Student: The target is 2,3,4,5-tetrahydropyridine-2,6-dicarboxylate N-acetyltransferase, with this sequence: MGKNYVDIENDQGATLRYRKHANGRGLVAHGAKVHPKAHIEAGAYIEPGARIGAGATIARGAWIEPDAVIGEGAHIDAHAHIGQGAAIGDNAHVGVRTEVGAGARIVRGARIGDDETVAAGLTVATNPKGLWLAA

The starting minibinder is: DPFVAFAKKVLGLSPENTAKVAKDVADLREKGMDSLISDMGWDLIMAKKADTLEAKKDYVRLMIRRLQTAQKLNPGKVNANGMISAFKELL

In silico complex, binder last:
Amino acid sequence: MGKNYVDIENDQGATLRYRKHANGRGLVAHGAKVHPKAHIEAGAYIEPGARIGAGATIARGAWIEPDAVIGEGAHIDAHAHIGQGAAIGDNAHVGVRTEVGAGARIVRGARIGDDETVAAGLTVATNPKGLWLAA
Amino acid sequence: DPFVAFAKKVLGLSPENTAKVAKDVADLREKGMDSLISDMGWDLIMAKKADTLEAKKDYVRLMIRRLQTAQKLNPGKVNANGMISAFKELL
Repeated sequence: MGKNYVDIENDQGATLRYRKHANGRGLVAHGAKVHPKAHIEAGAYIEPGARIGAGATIARGAWIEPDAVIGEGAHIDAHAHIGQGAAIGDNAHVGVRTEVGAGARIVRGARIGDDETVAAGLTVATNPKGLWLAA
Repeated sequence: DPFVAFAKKVLGLSPENTAKVAKDVADLREKGMDSLISDMGWDLIMAKKADTLEAKKDYVRLMIRRLQTAQKLNPGKVNANGMISAFKELL
């Protein structure tokens, strides 16, 4: 088939349509709003209702569940899972294989490490120590 | 096969379903689909970490979706129906 989309039936009988994103070849569901300047790597899935801001990077195999919001310039690393309706602030970083629970909020600039779990509904405030200045 | 062994352990596959998975994994590897298998291997790691049965099932659903996508993008070349069937029994 020469079409640029795939239709997948889920186990609830609904049909989900995905298209490859021009910048990175990741799969973007119909009904998601992905900025053209976002980079979505192969193996990533962006589900319906999700919003991905300019300059965000969604790495290989990452899973962005429905209605999640990924801020401008945010970095979602490989095989990270952003739960339904979770909000990732601008320039925040979510490490490899980290799970951000449904409805959780990661404030702008926060960095969550690898292999972490952020509980559903939890708000994580930023404490970026990367610019530590000696006294 | 390392993926088949891990899938059997993490998902508790029956001998019959392990055989279905093994056959399709071998076929996928011969067809150059190692990255798909790797992605599902990481899905298994996430499923193993899952705190609830429903969270574990969500990762199984993602694995099925990856296989269905590969079949749709490679019609006539990729057939993972045995593997898909085996994983669907877990839902």

Tutor: All structures here are computed, and the effects on binding are estimates drawn from them that no experiment has tested.

Student: What does K49R do in the binder's helix 3?

Tutor: The design ranks higher than the start and becomes the template, the best design so far and the basis for further edits. K49 hydrogen-bonds to the backbone of target R97. Arginine keeps that bond and adds a salt bridge to target D115, which probably outweighs having its positive charge near that of R97.

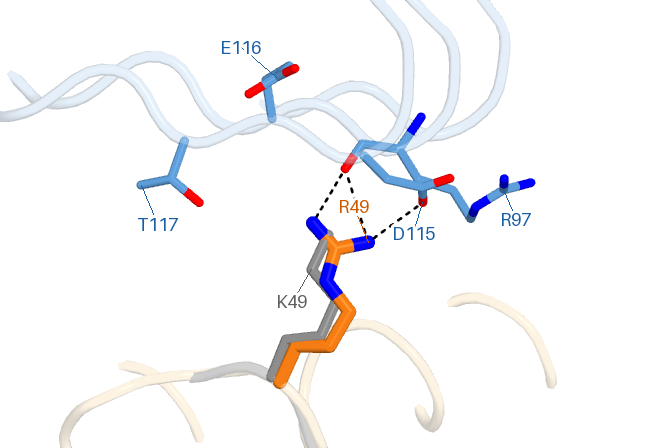
K49R is shown with the old side chain in gray, the new one in orange, and target R97, D115, E116 and T117 in blue. Dashes in these pictures mark polar contacts in a single prediction; the description keeps to bonds found in a majority of the models.

Student: And S35Y, in the same helix?

Tutor: Its rank is about the same, so the template keeps serine. Both side chains only graze target R60. Binder W42 picks up a contact with target V96, but the added ring itself seems to find little to rest against.

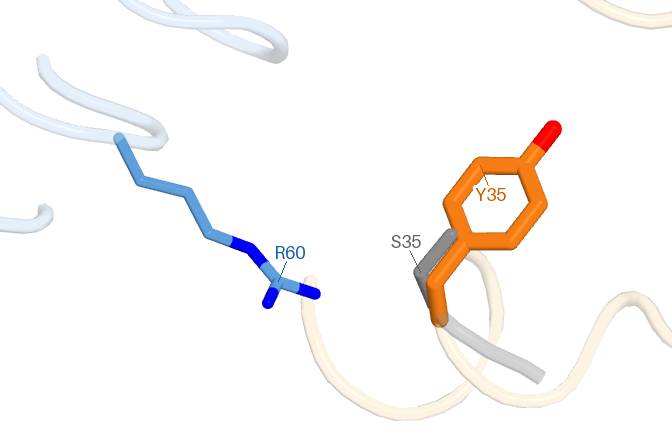
S35Y is shown beside target R60.

Student: What about R65Q, in helix 4?

Tutor: By the model, this design is far less likely to bind. R65 lies against target I8, Y18 and Y45, hydrogen-bonds to Y18, has a backbone hydrogen bond with Y45, and forms a salt bridge with E47. The variant cannot be placed reliably on the target. Shorter, neutral glutamine presumably cannot supply the same reach and charge.

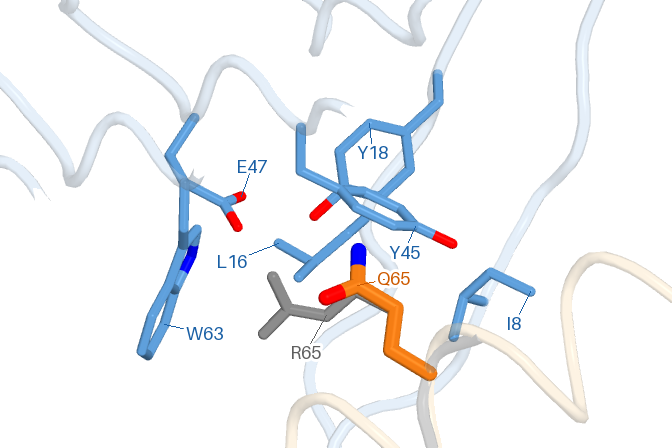
R65Q is overlaid on the template's pose, with target I8, Y18, Y45 and E47.

Student: How does Y59N fare, also in helix 4?

Tutor: It ranks level with the template, which stays as it is. Y59 rests against target W63 and H81 and hydrogen-bonds to H81, whereas asparagine hardly reaches H81. Binder M46 now contacts that histidine, which may make up for the missing ring.

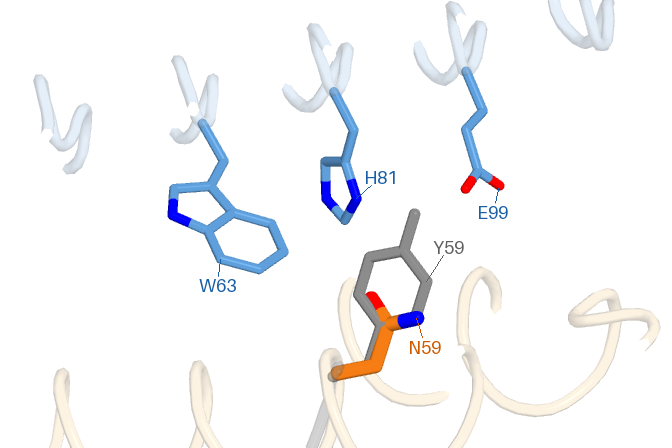
Y59N appears with target W63, H81 and E99.

Student: Further along that helix, what does T69V do?

Tutor: Predicted stability is essentially unchanged, and threonine stays. T69 touches target L27 and hydrogen-bonds to Y45. Valine, similar in size but lacking the hydroxyl, nestles among target V6, I8, L27 and Y45, while binder L73 loses contact with target K20. The extra nonpolar contact may balance those losses.

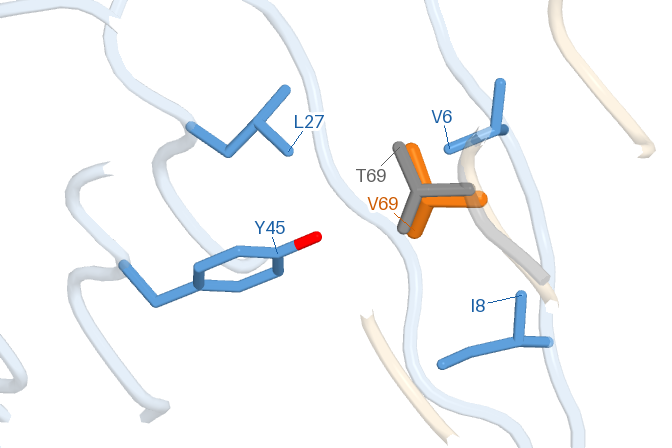
T69V is drawn among target V6, I8, L27 and Y45.

Student: Back in helix 3, what happens with M46E?

Tutor: That design ranks far lower. M46 lies against target R97, and with glutamate there is no dependable bound arrangement. An acid beside arginine may look attractive, but this spot probably suits a flexible nonpolar chain, since a partly buried carboxylate gives up favorable contact with water.

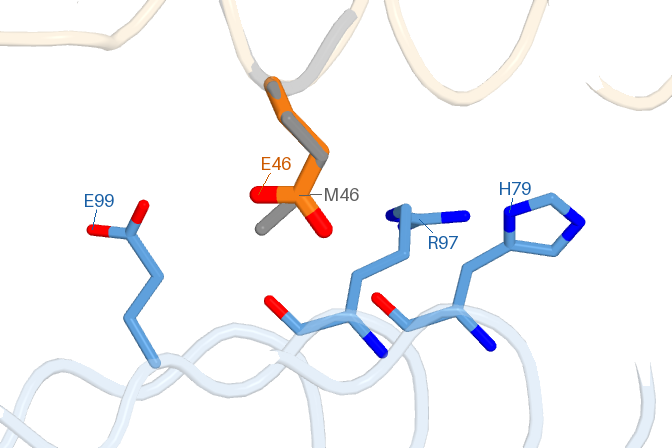
M46E is shown near target H79, R97 and E99.

Student: And Q68V, in helix 4?

Tutor: It ranks lower than the template. Valine touches target I8, as glutamine does, but contacts disappear elsewhere: binder T69 with target L27, binder L73 with target K20, and binder L91 with target D11. The short, branched side chain may change how the helix sits.

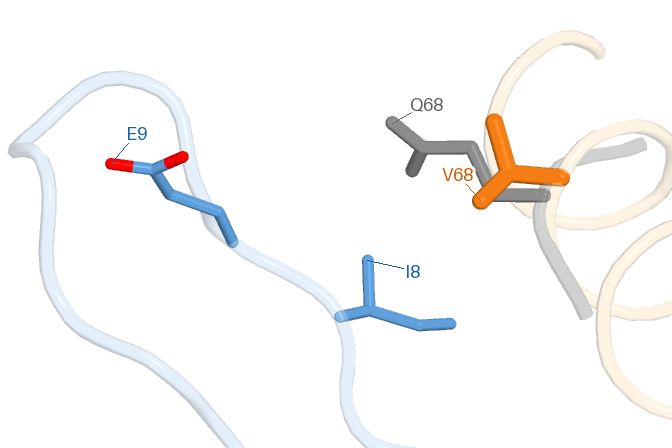
Q68V appears beside target I8 and E9.

Student: What does D39V do in helix 3?

Tutor: It is predicted to destabilize the complex greatly. D39 forms a salt bridge with target R60, and both touches and hydrogen-bonds to target H79. Valine offers neither charge nor a polar side chain, which plausibly explains why the variant finds no convincing placement.

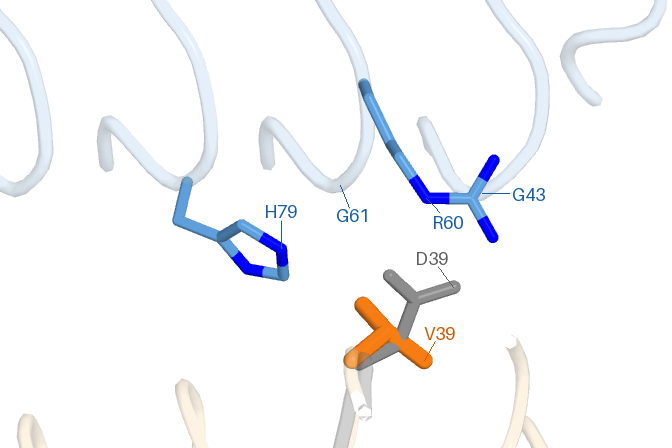
D39V is overlaid on the template's pose, with target G43, R60, G61 and H79.

Student: What if the binder's position 49 takes a nonpolar residue, with R49L?

Tutor: The design ranks far below the template. R49 bonds to the backbone of target R97 and pairs with D115, while leucine holds no lasting contact with the target. Removing the like charge near R97 apparently does not repay the loss of those polar links.

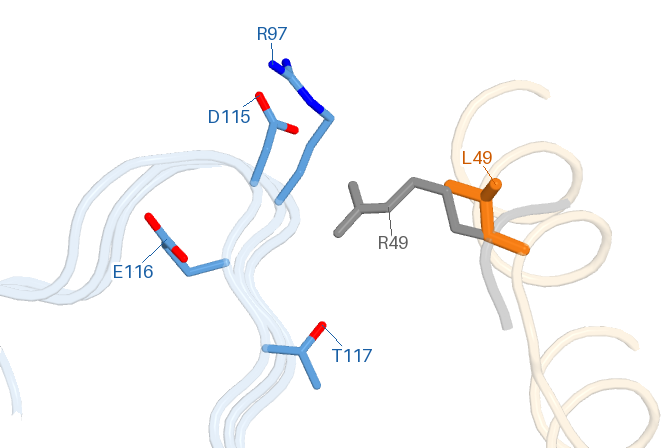
R49L is drawn with target R97, D115, E116 and T117.

Student: And an aromatic ring there, with R49F?

Tutor: Binding is again much less likely, by the model. Phenylalanine also loses the links to target R97 and D115 and settles against nothing in their place. Taken together, lysine, arginine, leucine and phenylalanine suggest that this position needs a long, positive hydrogen-bond donor.

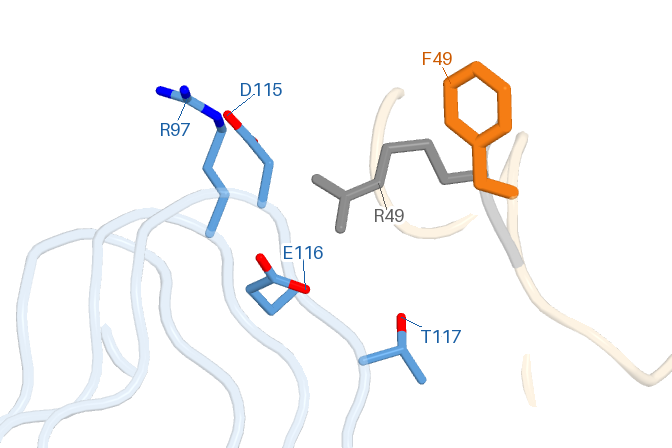
R49F is shown with target R97, D115, E116 and T117.

Student: How does T69F fare in helix 4?

Tutor: It ranks much lower. The ring reaches target V6, I8, Y18, L27 and Y45, but the hydrogen bond to Y45 goes, and binder R65 no longer rests on target Y18. Valine lacks that bond too and is tolerated, so bulk is the likelier cause, perhaps through crowding of R65.

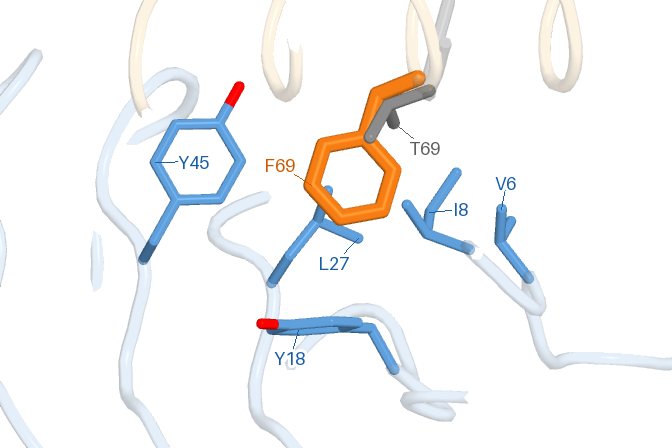
T69F appears among target V6, I8, Y18, L27 and Y45.

Student: What about R61Y, in the same helix?

Tutor: Strong destabilization of the complex is predicted. R61 leans on D11, in a target loop, and forms a salt bridge with it. With tyrosine, the binder's position becomes uncertain, probably because a neutral ring cannot replace that charge pairing.

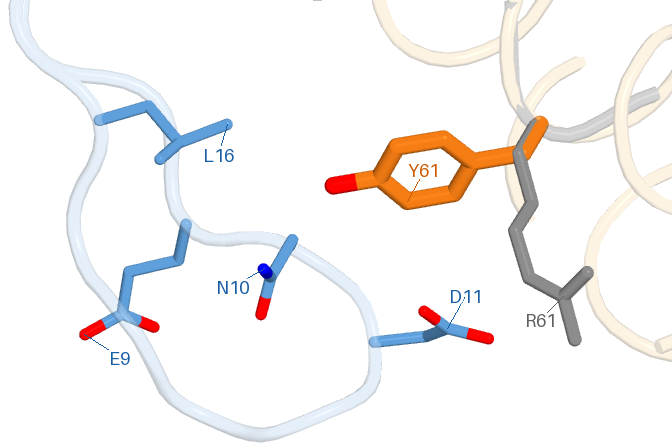
R61Y is overlaid on the template's pose, with target E9, N10, D11 and L16.

Student: Returning to binder position 68, what does Q68W do?

Tutor: This design ranks far lower. Tryptophan keeps the contact with target I8 and adds E9, yet binder R65 loses its hydrogen bond to target Y18, and binder L91 leaves target D11. As with valine here, the cost may lie in disturbing other parts of the interface.

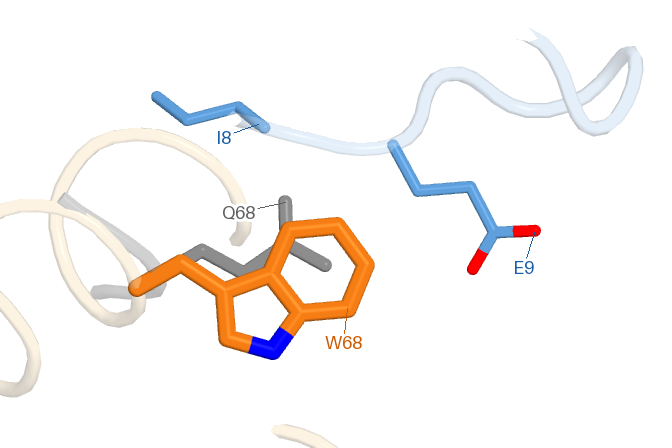
Q68W is drawn beside target I8 and E9.

Student: And L73Q, further along helix 4?

Tutor: By the model, it makes binding far less likely. L73 sits against V6 and K20 on the target's strands, and the glutamine variant has no well-defined bound position. Leucine probably covers V6 and the hydrocarbon part of K20, a job poorly suited to a polar amide.

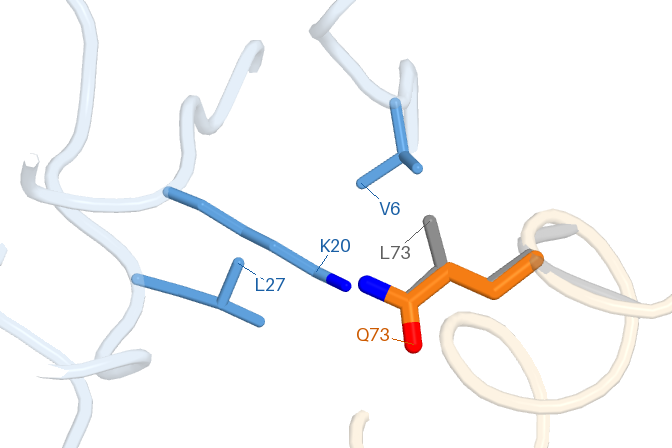
L73Q is overlaid on the template's pose, with target V6, K20 and L27.

Student: What happens next door, with K72Q?

Tutor: The design ranks higher and becomes the template, carrying K49R and K72Q. In the previous template, K72 touches target V6 and hydrogen-bonds to the backbone of D7. Glutamine keeps both interactions and also lies against D7, although binder R65 loses its hydrogen bond to target Y18. A neutral amide may fit more snugly along this strand.

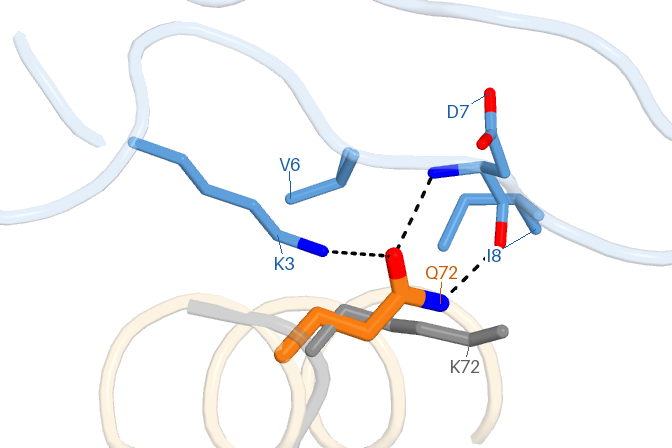
K72Q is shown with target K3, V6, D7 and I8.

Student: How about L62Q, also in helix 4?

Tutor: It is about as likely to bind as the template, by the model, and leucine stays. Either side chain lies against target Y45 and W63. Binder Y59 gains a hydrogen bond to target E99, and binder R65 regains its bond to Y18 but loses the backbone bond with Y45. Binder D58 also comes near the like charge of target E65. These shifts may cancel out.

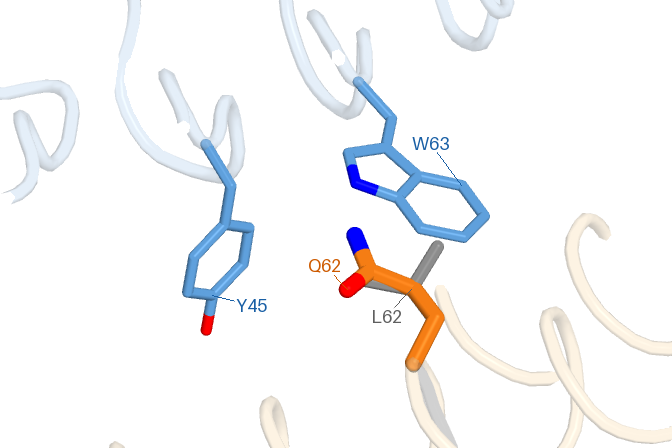
L62Q appears with target Y45 and W63.

Student: What does W42N do in helix 3?

Tutor: It is predicted to stabilize the complex, and the edit joins the template. Tryptophan simply rests against target H79 and R97, while asparagine hydrogen-bonds to both and still touches H79. Binder I45 now meets target R97 and binder R49 presses against D115, though binder D39 loses its hydrogen bond to H79. A small amide seems to match these polar partners and may let its neighbors approach.

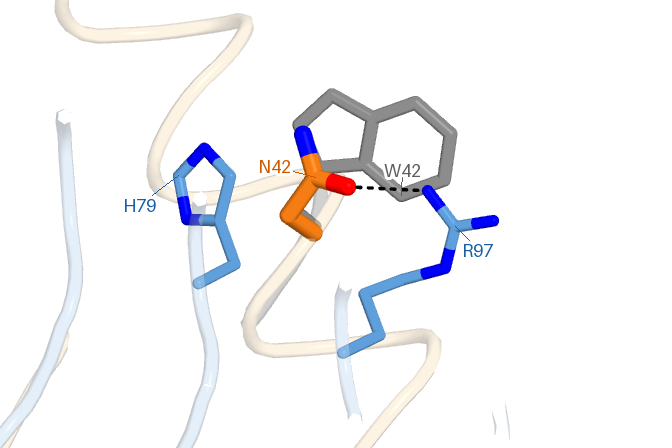
W42N is drawn beside target H79 and R97.

Student: And Y59K, in helix 4?

Tutor: The ranking hardly moves, so tyrosine stays. Lysine gives up the ring's contacts with target W63 and H81, but still hydrogen-bonds to H81 and adds a salt bridge to E99. Elsewhere, binder N42 gains contact with target R97, binder Q72 bonds to target K3, and binder T69 loses contact with target V6. Together with Y59N, this suggests the ring is dispensable.

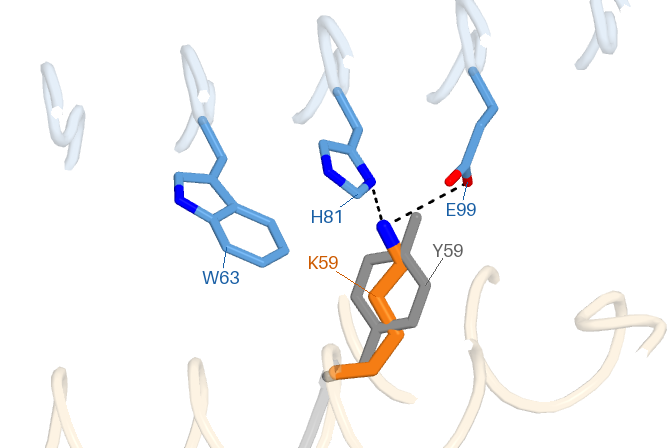
Y59K is shown with target W63, H81 and E99.

Student: Which design ranks highest overall?

Tutor: The one carrying K49R, K72Q and W42N, which ranks far higher than the start and has a confidently predicted interface. Its sequence is: DPFVAFAKKVLGLSPENTAKVAKDVADLREKGMDSLISDMGNDLIMAKRADTLEAKKDYVRLMIRRLQTAQQLNPGKVNANGMISAFKELL

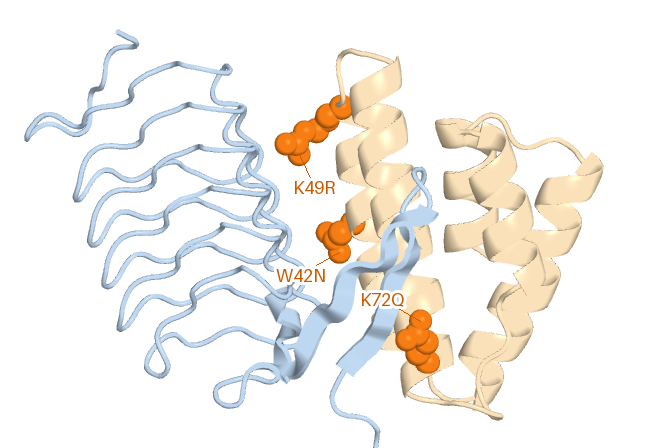
The whole final complex is shown with the target in pale blue, the binder in pale orange, and the side chains changed by W42N, K49R and K72Q as orange spheres.

Student: So what does this target want from a binder?

Tutor: The predictions favor an interface carried by helices 3 and 4. On helix 3, they favor an acid at 39 for target R60, a small amide at 42 for target H79 and R97, a nonpolar chain at 46 against R97, and arginine at 49 to reach both the R97 backbone and D115.

On helix 4, they favor arginine at 61 for target D11, and at 65 for target E47 and the nearby tyrosines. Along the target's strands, they prefer glutamine at binder positions 68 and 72, a compact residue such as threonine or valine at 69, and leucine at 73. Binder positions 35, 59 and 62 tolerate the replacements tried, without clear gain.

The predictions argue against removing the charges at 39, 49, 61 or 65, putting an acid at 46 or an amide at 73, and placing valine at 68. They also disfavor large rings at 68 and 69, which touch more of the target but appear to cost other binder residues their contacts.